The target is the STAS/SEC14 domain-containing protein from Sphingomonas, and its sequence is: MFSFVYDNNAHILRISVEGLWAPEDVPALAAALGSAARRASAIRDDFDVIVESLDFPLQADDVADALSDIMRVGMALTTGHAAVVVGSLANREQAERTLAHPHLRVFMSMEEAQRWLAEAGAARRGAGVR
The binder is a 65-residue minibinder, and its starting sequence is: MEKEEIIRKMEELYREMLRRFGPDFSDFLEFLFPLFLRRIKESNDAKKIIKYYNAMKKFKEDVTQ

In silico complex, binder last:
């Protein structure tokens, strides 16, 4: 199961994923990502992404590889940053192994992820710290 | 609706979208359409085939506003 919600105040595309997936679930996610990313880019082309996967168990390697491909192609749809929030150390290891990108980081806390996205956004705009 | 006709309609959707969008979105489309088309071509379940086609139609509607 997945959902997409755009935060108009923070310009963050929030993606929630949960449950054990089969390869057949991957095309639906990819299409939803493309639709959501295009809408977000129309508002601001440097939108950030946060993936909430606290209830997303360790996936089989073929699903994990497909999600990695989707994330790689999806990161090309924005100049912003992506934070992936995982619920276990095992999921952190899998995500860090499979979701490598210079603008993507893996976290175990939604609060830390949101803080990092705010800091990365400020650095991109050249505003720096207060 | 026959499987072969759904495949033709999917390919027409794909070509229309490639014409409509610039290069910054076309790489994503070239990634996305094979995912759906492969599932349709491999399936003999009419309900799944129609589900994939309708998902792609919705996608086109969502992105072409």
């Amino acid at each position: 199961m997945f959902s997409f919600v755009y935060d108009n105040n923070a310009h963050i595309l929030r993606i929630s994923v949960e449950g054990l997936w089969a390869p057949e679930d991957v095309p639906a996610l990819a299409a939803a990502l493309g639709s959501a990313a295009r809408r977000a880019s129309a508002i601001r082309d440097d939108f950030d992404v946060i993936v909430e996967s606290l209830d997303f168990p360790l996936q089989a390697d073929d699903v994990a590889d497909a999600l990695s491909d989707i994330m790689r192609v999806g990161m090309a749809l924005t100049t912003g940053h992506a934070a992936v929030v995982v619920g276990s150390l095992a999921n952190r290891e899998q995500a860090e192994r499979t979701l490598a990108h210079p603008h993507l980081r893996v976290f175990m806390s939604m609060e830390e992820a949101q803080r990092w996205l705010a800091e990365a956004g400020a650095a991109r705009r050249g505003a720096g710290v207060r | 609706m026959e499987k072969e006709e759904i495949i033709r309609k999917m390919e027409e959707l794909y070509r229309e979208m490639l014409r409509r969008f610039g290069p910054d979105f076309s790489d994503f489309l070239e990634f996305l359409f094979p995912l759906f088309l492969r599932r349709i071509k491999e399936s003999n379940d009419a309900k799944k085939i129609i589900k994939y086609y309708n998902a792609m139609k919705k996608f086109k509607e969502d992105v072409t506003q």
Every structure and every binding effect described here comes from computer prediction; none has been measured in a laboratory.

What happens when the binder takes two replacements together, F to H at position 31 and V to D at position 63? Computed binding goes down by a large margin, so the starting design remains the best design so far. F31, in the binder's second helix, rests against the target's D69, I70 and V73. V63, in the third helix, touches S35 and R38, and its backbone hydrogen-bonds to R38. With both replacements, the model no longer settles on a trustworthy complex, so no new contacts can be read. One plausible reason is that H is more polar than F and fits less well beside I70 and V73, but the step cannot divide the blame between the two positions.

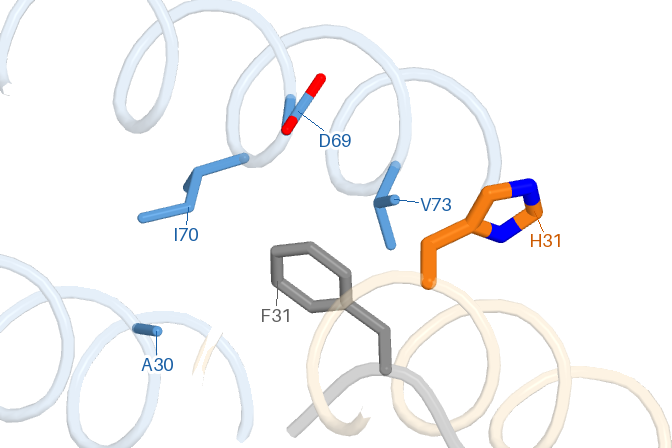
Close-up of F to H at position 31, with the old side chain in gray, the new one in orange, and the target's A30, D69, I70 and V73 in blue. These views use one predicted model apiece and draw its polar contacts as dashes; the text goes by what most predictions agree on, which may be fewer bonds.

What does L to I at position 29 do? It is predicted to boost binding, and the replacement is carried forward. Position 29 is in the second helix, yet neither the old L nor the new I holds a steady contact with the target. The only listed change is elsewhere: the binder's F59 no longer touches the target's S35. The contacts therefore don't explain the gain. L and I are both greasy and equal in size, so any benefit may come from within the binder itself.

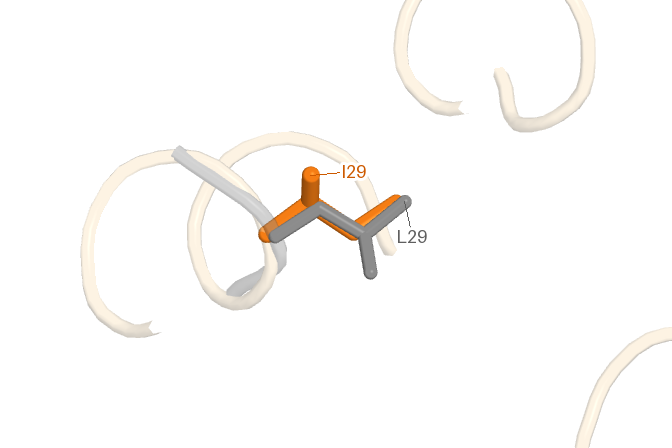
Close-up of L to I at position 29, where no target residue is close enough to be drawn.

How does the binder respond to Y to Q at position 52? It ranks far lower, and Y52 stays. This third-helix residue makes only slight contact with the target's E24, and Q52 does little more, grazing E24 and P27. Around it, the binder's R39 loses a hydrogen bond to the backbone of P23, while F25 gains contact with G34, K48 forms a salt bridge with E24, and D62 reaches S35. With more contacts gained than lost, the picture does not account for so large a drop.

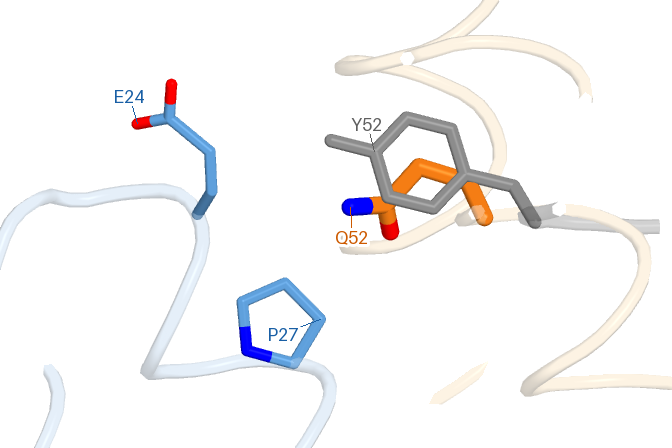
Close-up of Y to Q at position 52, with the target's E24 and P27.

Can V stand in for F at position 36? The predicted effect is strongly negative, and F36 is kept. From the second helix, F36 covers the target's P27 and A31; V36 still touches P27 but gives up A31. The binder's R39 also loses its contact with P23, including the hydrogen bond to that residue's backbone, while F25 picks up G34. V is much smaller than F, so it probably covers too little of this greasy patch.

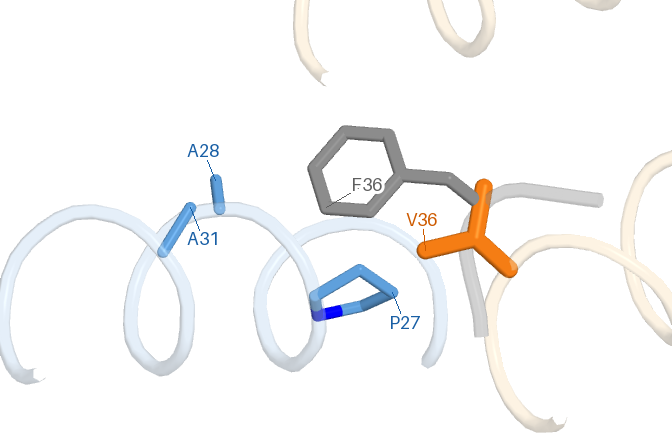
Close-up of F to V at position 36, with the target's P27, A28 and A31.

What if R becomes Q at position 39 while D becomes S at position 62? Together they are computed to be very unfavorable, and neither is kept. R39, in the second helix, lies against the target's P23 and hydrogen-bonds to its backbone. D62, in the third helix, only grazes S35. The changed binder gives no reliable complex, so its contacts can't be compared. Both replacements remove a charge, but which one matters, or whether it takes both, stays open.

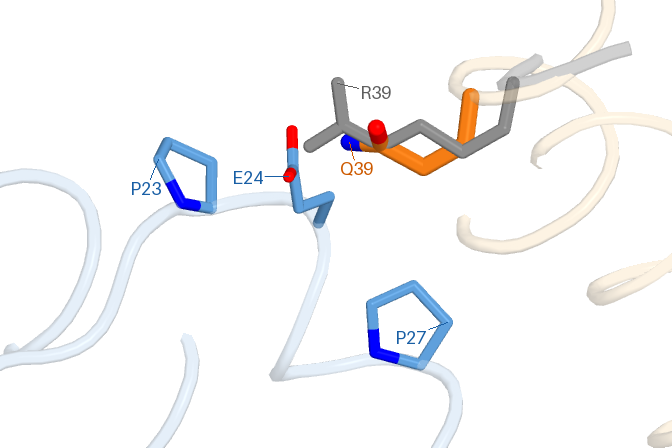
Close-up of R to Q at position 39, with the target's P23, E24 and P27.

Does reversing a charge, K to D at position 47, change anything? Computed binding stays about level, and the best design so far keeps its K. Position 47 is in the third helix and has no steady contact with the target before or after. That fits the flat result: with no partner nearby, the charge probably has little to act on.

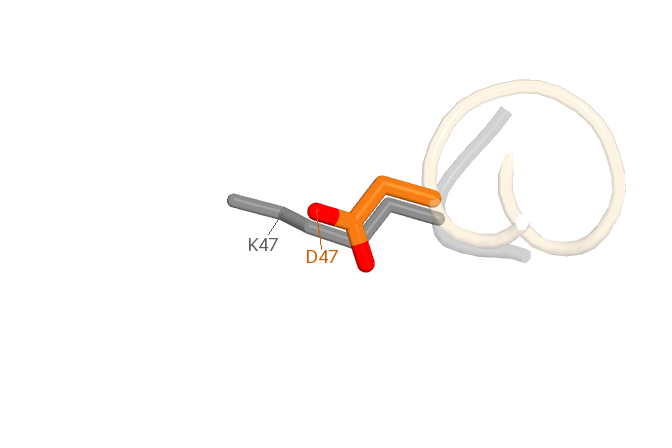
Close-up of K to D at position 47, where no target residue is close enough to be drawn.

What follows from reshaping two neighbors in the second helix, L to M at position 35 and F to W at position 36? The pair ranks far lower and is dropped. L35 sits on the target's P27, and F36 on P27 and A31. No dependable complex is predicted for the new pair. Both newcomers are still largely greasy, so polarity is an unlikely culprit; the larger W may simply fit poorly, though the step doesn't separate it from M35.

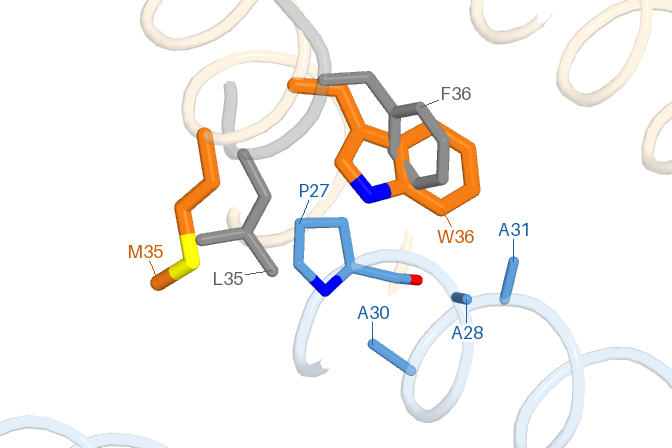
Close-up of L to M at position 35 and F to W at position 36, laid onto the earlier design's pose, with the target's P27, A28, A30 and A31.

And if the same helix takes L to S at position 35 and R to E at position 39? This, too, is predicted to diminish binding greatly, and both original residues stay. L35 loses its contact with the target's P27, and R39 loses both its contact with P23 and the hydrogen bond to the backbone there. The neighbors shift as well: the binder's L32 leaves A30 and A31, F36 trades A31 for A30, K51 reaches E24, and Y52 reaches P27. A negative E close to the target's own E24 may be repelled, and S is a small, polar substitute for L. Their shares can't be told apart.

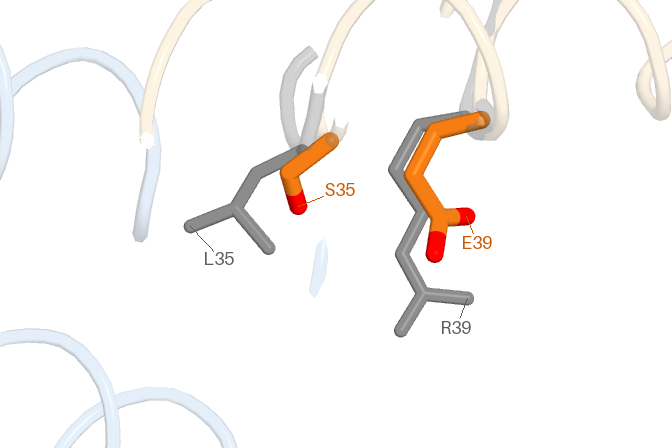
Close-up of L to S at position 35 and R to E at position 39, with the old binder laid onto the new pose and no target residue close enough to be drawn.

How does F to S at position 59 fare? Computed binding falls sharply, and F59 remains. This third-helix side chain lies on the target's A31 and G34, two small residues that leave room for a ring. The S59 version yields no complex the model trusts. As the only replacement in this step, it takes the loss alone, and the likely reason is that S is too small and too polar to fill the space F occupied.

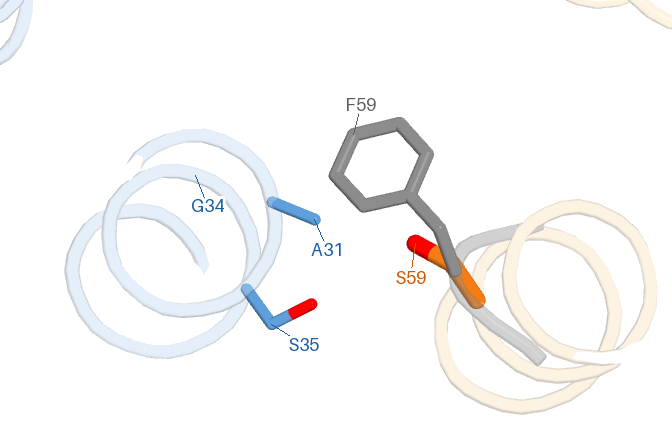
Close-up of F to S at position 59, laid onto the earlier design's pose, with the target's A31, G34 and S35.

What becomes of the second helix with F to I at position 28 and F to H at position 31? The predicted effect is negative and large, so both F residues stay. F28 touches the target's G34, V73 and L77; I28 touches A30 and V73. F31 spans D69, I70 and V73; H31 keeps only V73. The binder also sits differently on the target, so these contacts belong to a changed arrangement. Losing two aromatic rings at once probably weakens the greasy contact, but neither replacement can be singled out.

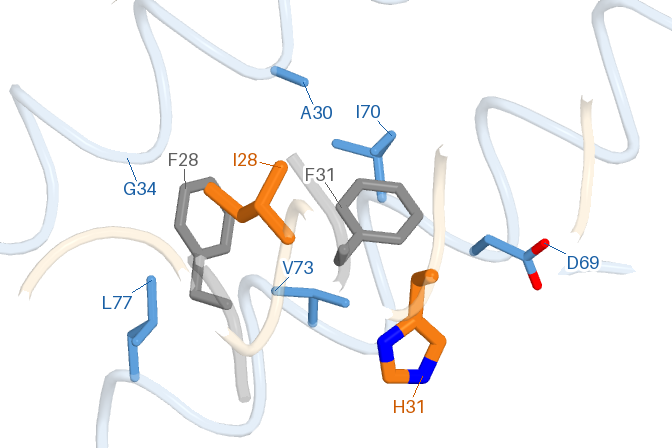
Close-up of F to I at position 28 and F to H at position 31, with the target's A30, G34, D69, I70, V73 and L77.

Would T serve at position 59 in place of F? It is computed to be highly unfavorable, and F59 stays once more. The contacts at stake are again those with the target's A31 and G34, and again the model offers no dependable complex. T is a little larger than S but still polar and far smaller than F, which suggests that this spot calls for greasy bulk.

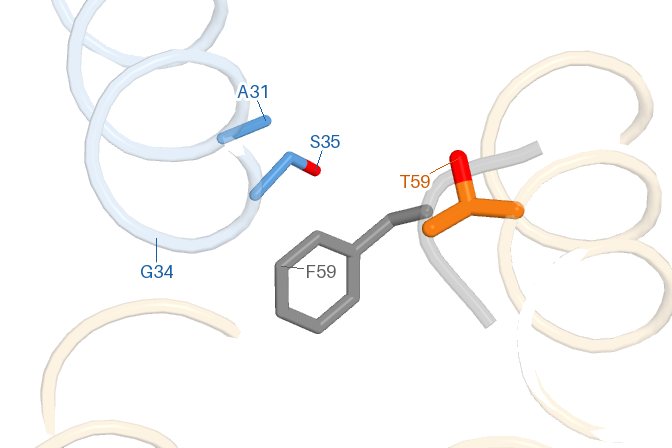
Close-up of F to T at position 59, laid onto the earlier design's pose, with the target's A31, G34 and S35.

What do R to Q at position 39 and A to I at position 55 do as a pair? The design ranks higher, and both replacements are carried forward. Q39 gives up R39's hydrogen bond to the backbone of the target's P23 and only grazes P23, E24 and P27. In the third helix, A55 had no steady contact, while I55 lightly touches A28 and A31. Nearby, the binder's K48 now forms a salt bridge with E24, and Y52 hydrogen-bonds to E24's backbone. The opposite charges of K48 and E24 may help make up for the loss of R39. The credit belongs to the pair, since neither replacement is tried alone.

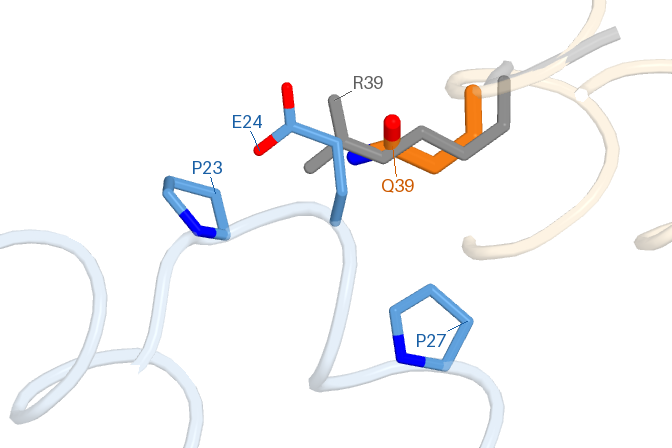
Close-up of R to Q at position 39, with the target's P23, E24 and P27.

With Q39 and I55 in place, what does Y to Q at position 52 do now? Computed binding barely moves, and the best design so far keeps Y52. The side chain's hydrogen bond to the backbone of the target's E24 disappears, leaving Q52 with faint contact to E24 and P27, while the binder's I55 settles more firmly on A28. That gain may offset the loss. The same replacement was very costly in the earlier background, so its effect depends on its surroundings.

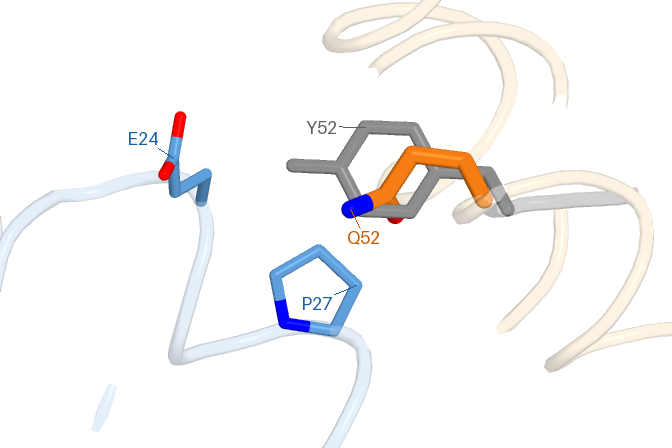
Close-up of Y to Q at position 52 in the newer background, with the target's E24 and P27.

Is L an adequate replacement for F at position 28? It is predicted to diminish binding greatly, and F28 stays. F28 touches the target's G34, V73 and L77, and with L28 no reliable complex emerges. L is greasy too, so greasiness alone seems not to be enough here; the likely shortfall is the aromatic ring and its bulk.

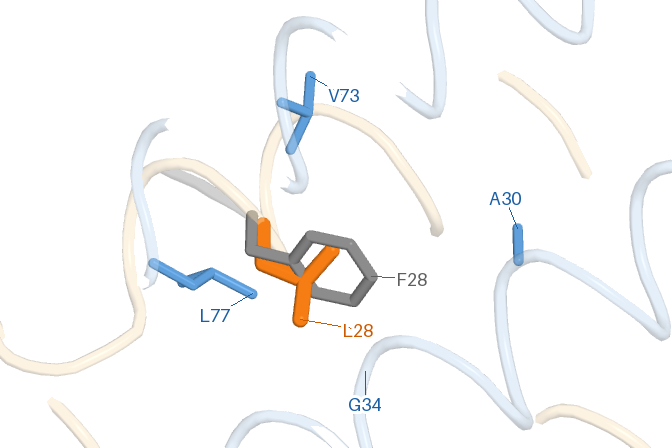
Close-up of F to L at position 28, with the target's A30, G34, V73 and L77.

What if F becomes M at position 25 and Y becomes Q at position 52? The pair ranks lower, though not drastically, and is set aside. F25, in the loop before the second helix, touches the target's R38 and L77; M25 touches G34 instead. Q52 again lacks the hydrogen bond to E24's backbone. Elsewhere the binder's F28 gains A30, Q39 gains P27, and I55 gains A28. Because Y to Q alone made little difference in this same background, suspicion falls on M25, perhaps because it lacks F's ring, though the two could also act together.

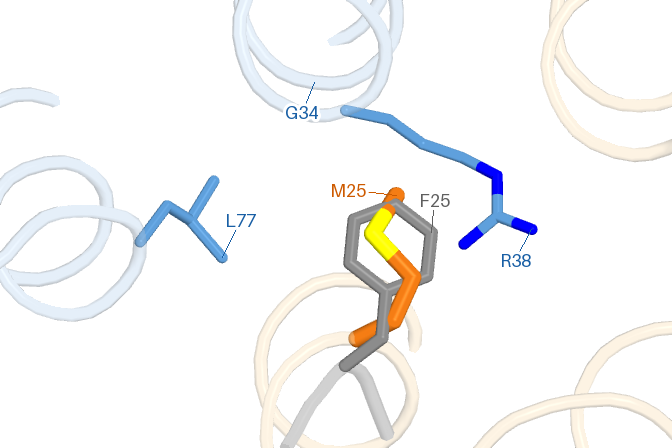
Close-up of F to M at position 25, with the target's G34, R38 and L77.

How about F to M at position 25 together with F to V at position 36? The predicted effect is negative, and neither is kept. M25 holds on to the target's R38 but loses L77. V36 merely grazes P27 and no longer reaches A31. The binder's K48 also stops resting on E24, while F28 gains A30 and D62 gains a hydrogen bond to S35. Two large rings give way to slimmer side chains, which probably cover less of the target, but the step doesn't apportion the loss.

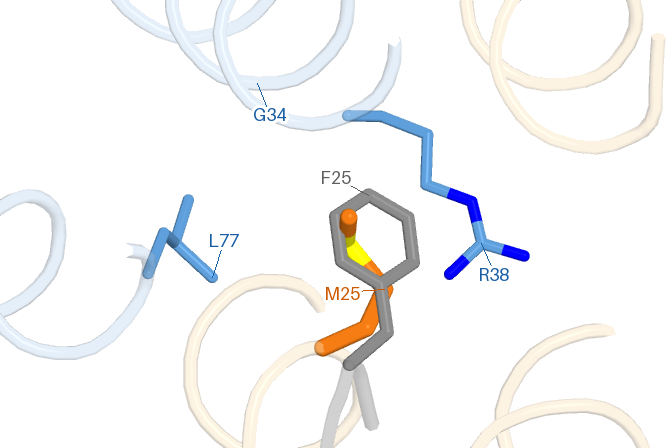
Close-up of F to M at position 25 in the pairing with V36, with the target's G34, R38 and L77.

What comes of two neighboring loop replacements, D to A at position 24 and F to M at position 25? Computed binding is about unchanged, so the best design so far stands as it is. D24 has no steady contact, while A24 lightly touches the target's A76 and L77. M25 again keeps R38 and loses L77. The binder's F28 adds A30 and G74, and D62 gains a hydrogen bond to S35. These small gains may balance what M25 gives up, so M at 25 looks tolerable in this company.

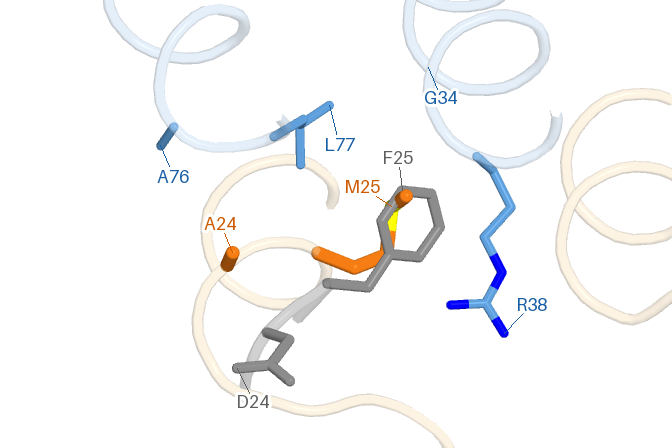
Close-up of D to A at position 24 and F to M at position 25, with the target's G34, R38, A76 and L77.

The overall best design carries I29, Q39 and I55, and is computed to bind far better than the start: MEKEEIIRKMEELYREMLRRFGPDFSDFIEFLFPLFLRQIKESNDAKKIIKYYNIMKKFKEDVTQ

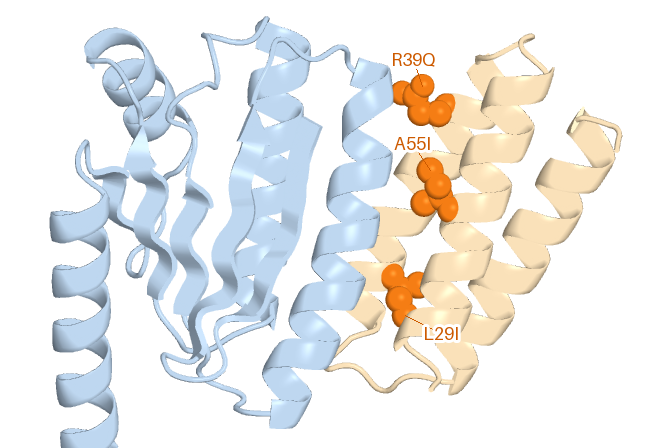
The whole final complex, with the target in pale blue, the binder in pale orange, and the side chains that differ from the start as orange spheres.

What, then, does this target want from a binder? The predictions favor large, greasy side chains against its helices, where A30, A31, G34, I70, V73 and L77 offer small or greasy surfaces. Positions 28, 36 and 59 have the clearest support: F28 fails as L, F36 as V, and F59 as either S or T, each replaced alone. F31 and L35 appear to matter as well, but they were only ever changed alongside other residues. F25 is more forgiving, since M there ranks lower in two pairings and about level in a third.

Near the target's E24, the predictions favor a positive charge, supplied in the final design by K48, though K48 itself was never replaced. At position 39, a neutral Q is acceptable with I55 beside it, while E came with a heavy loss in a double change. Y52 adds a hydrogen bond to E24's backbone but can be spared in the final background. At R38, F21 and F25 provide contact and V63 a backbone hydrogen bond; D at 63 was tried only in a losing pair.

The things to avoid, then, are small or polar side chains where the F residues meet the target, and probably negative charge near E24. Positions without steady contact deserve a look too: K47 made no difference, yet I29 brought a predicted gain that the contacts can't explain.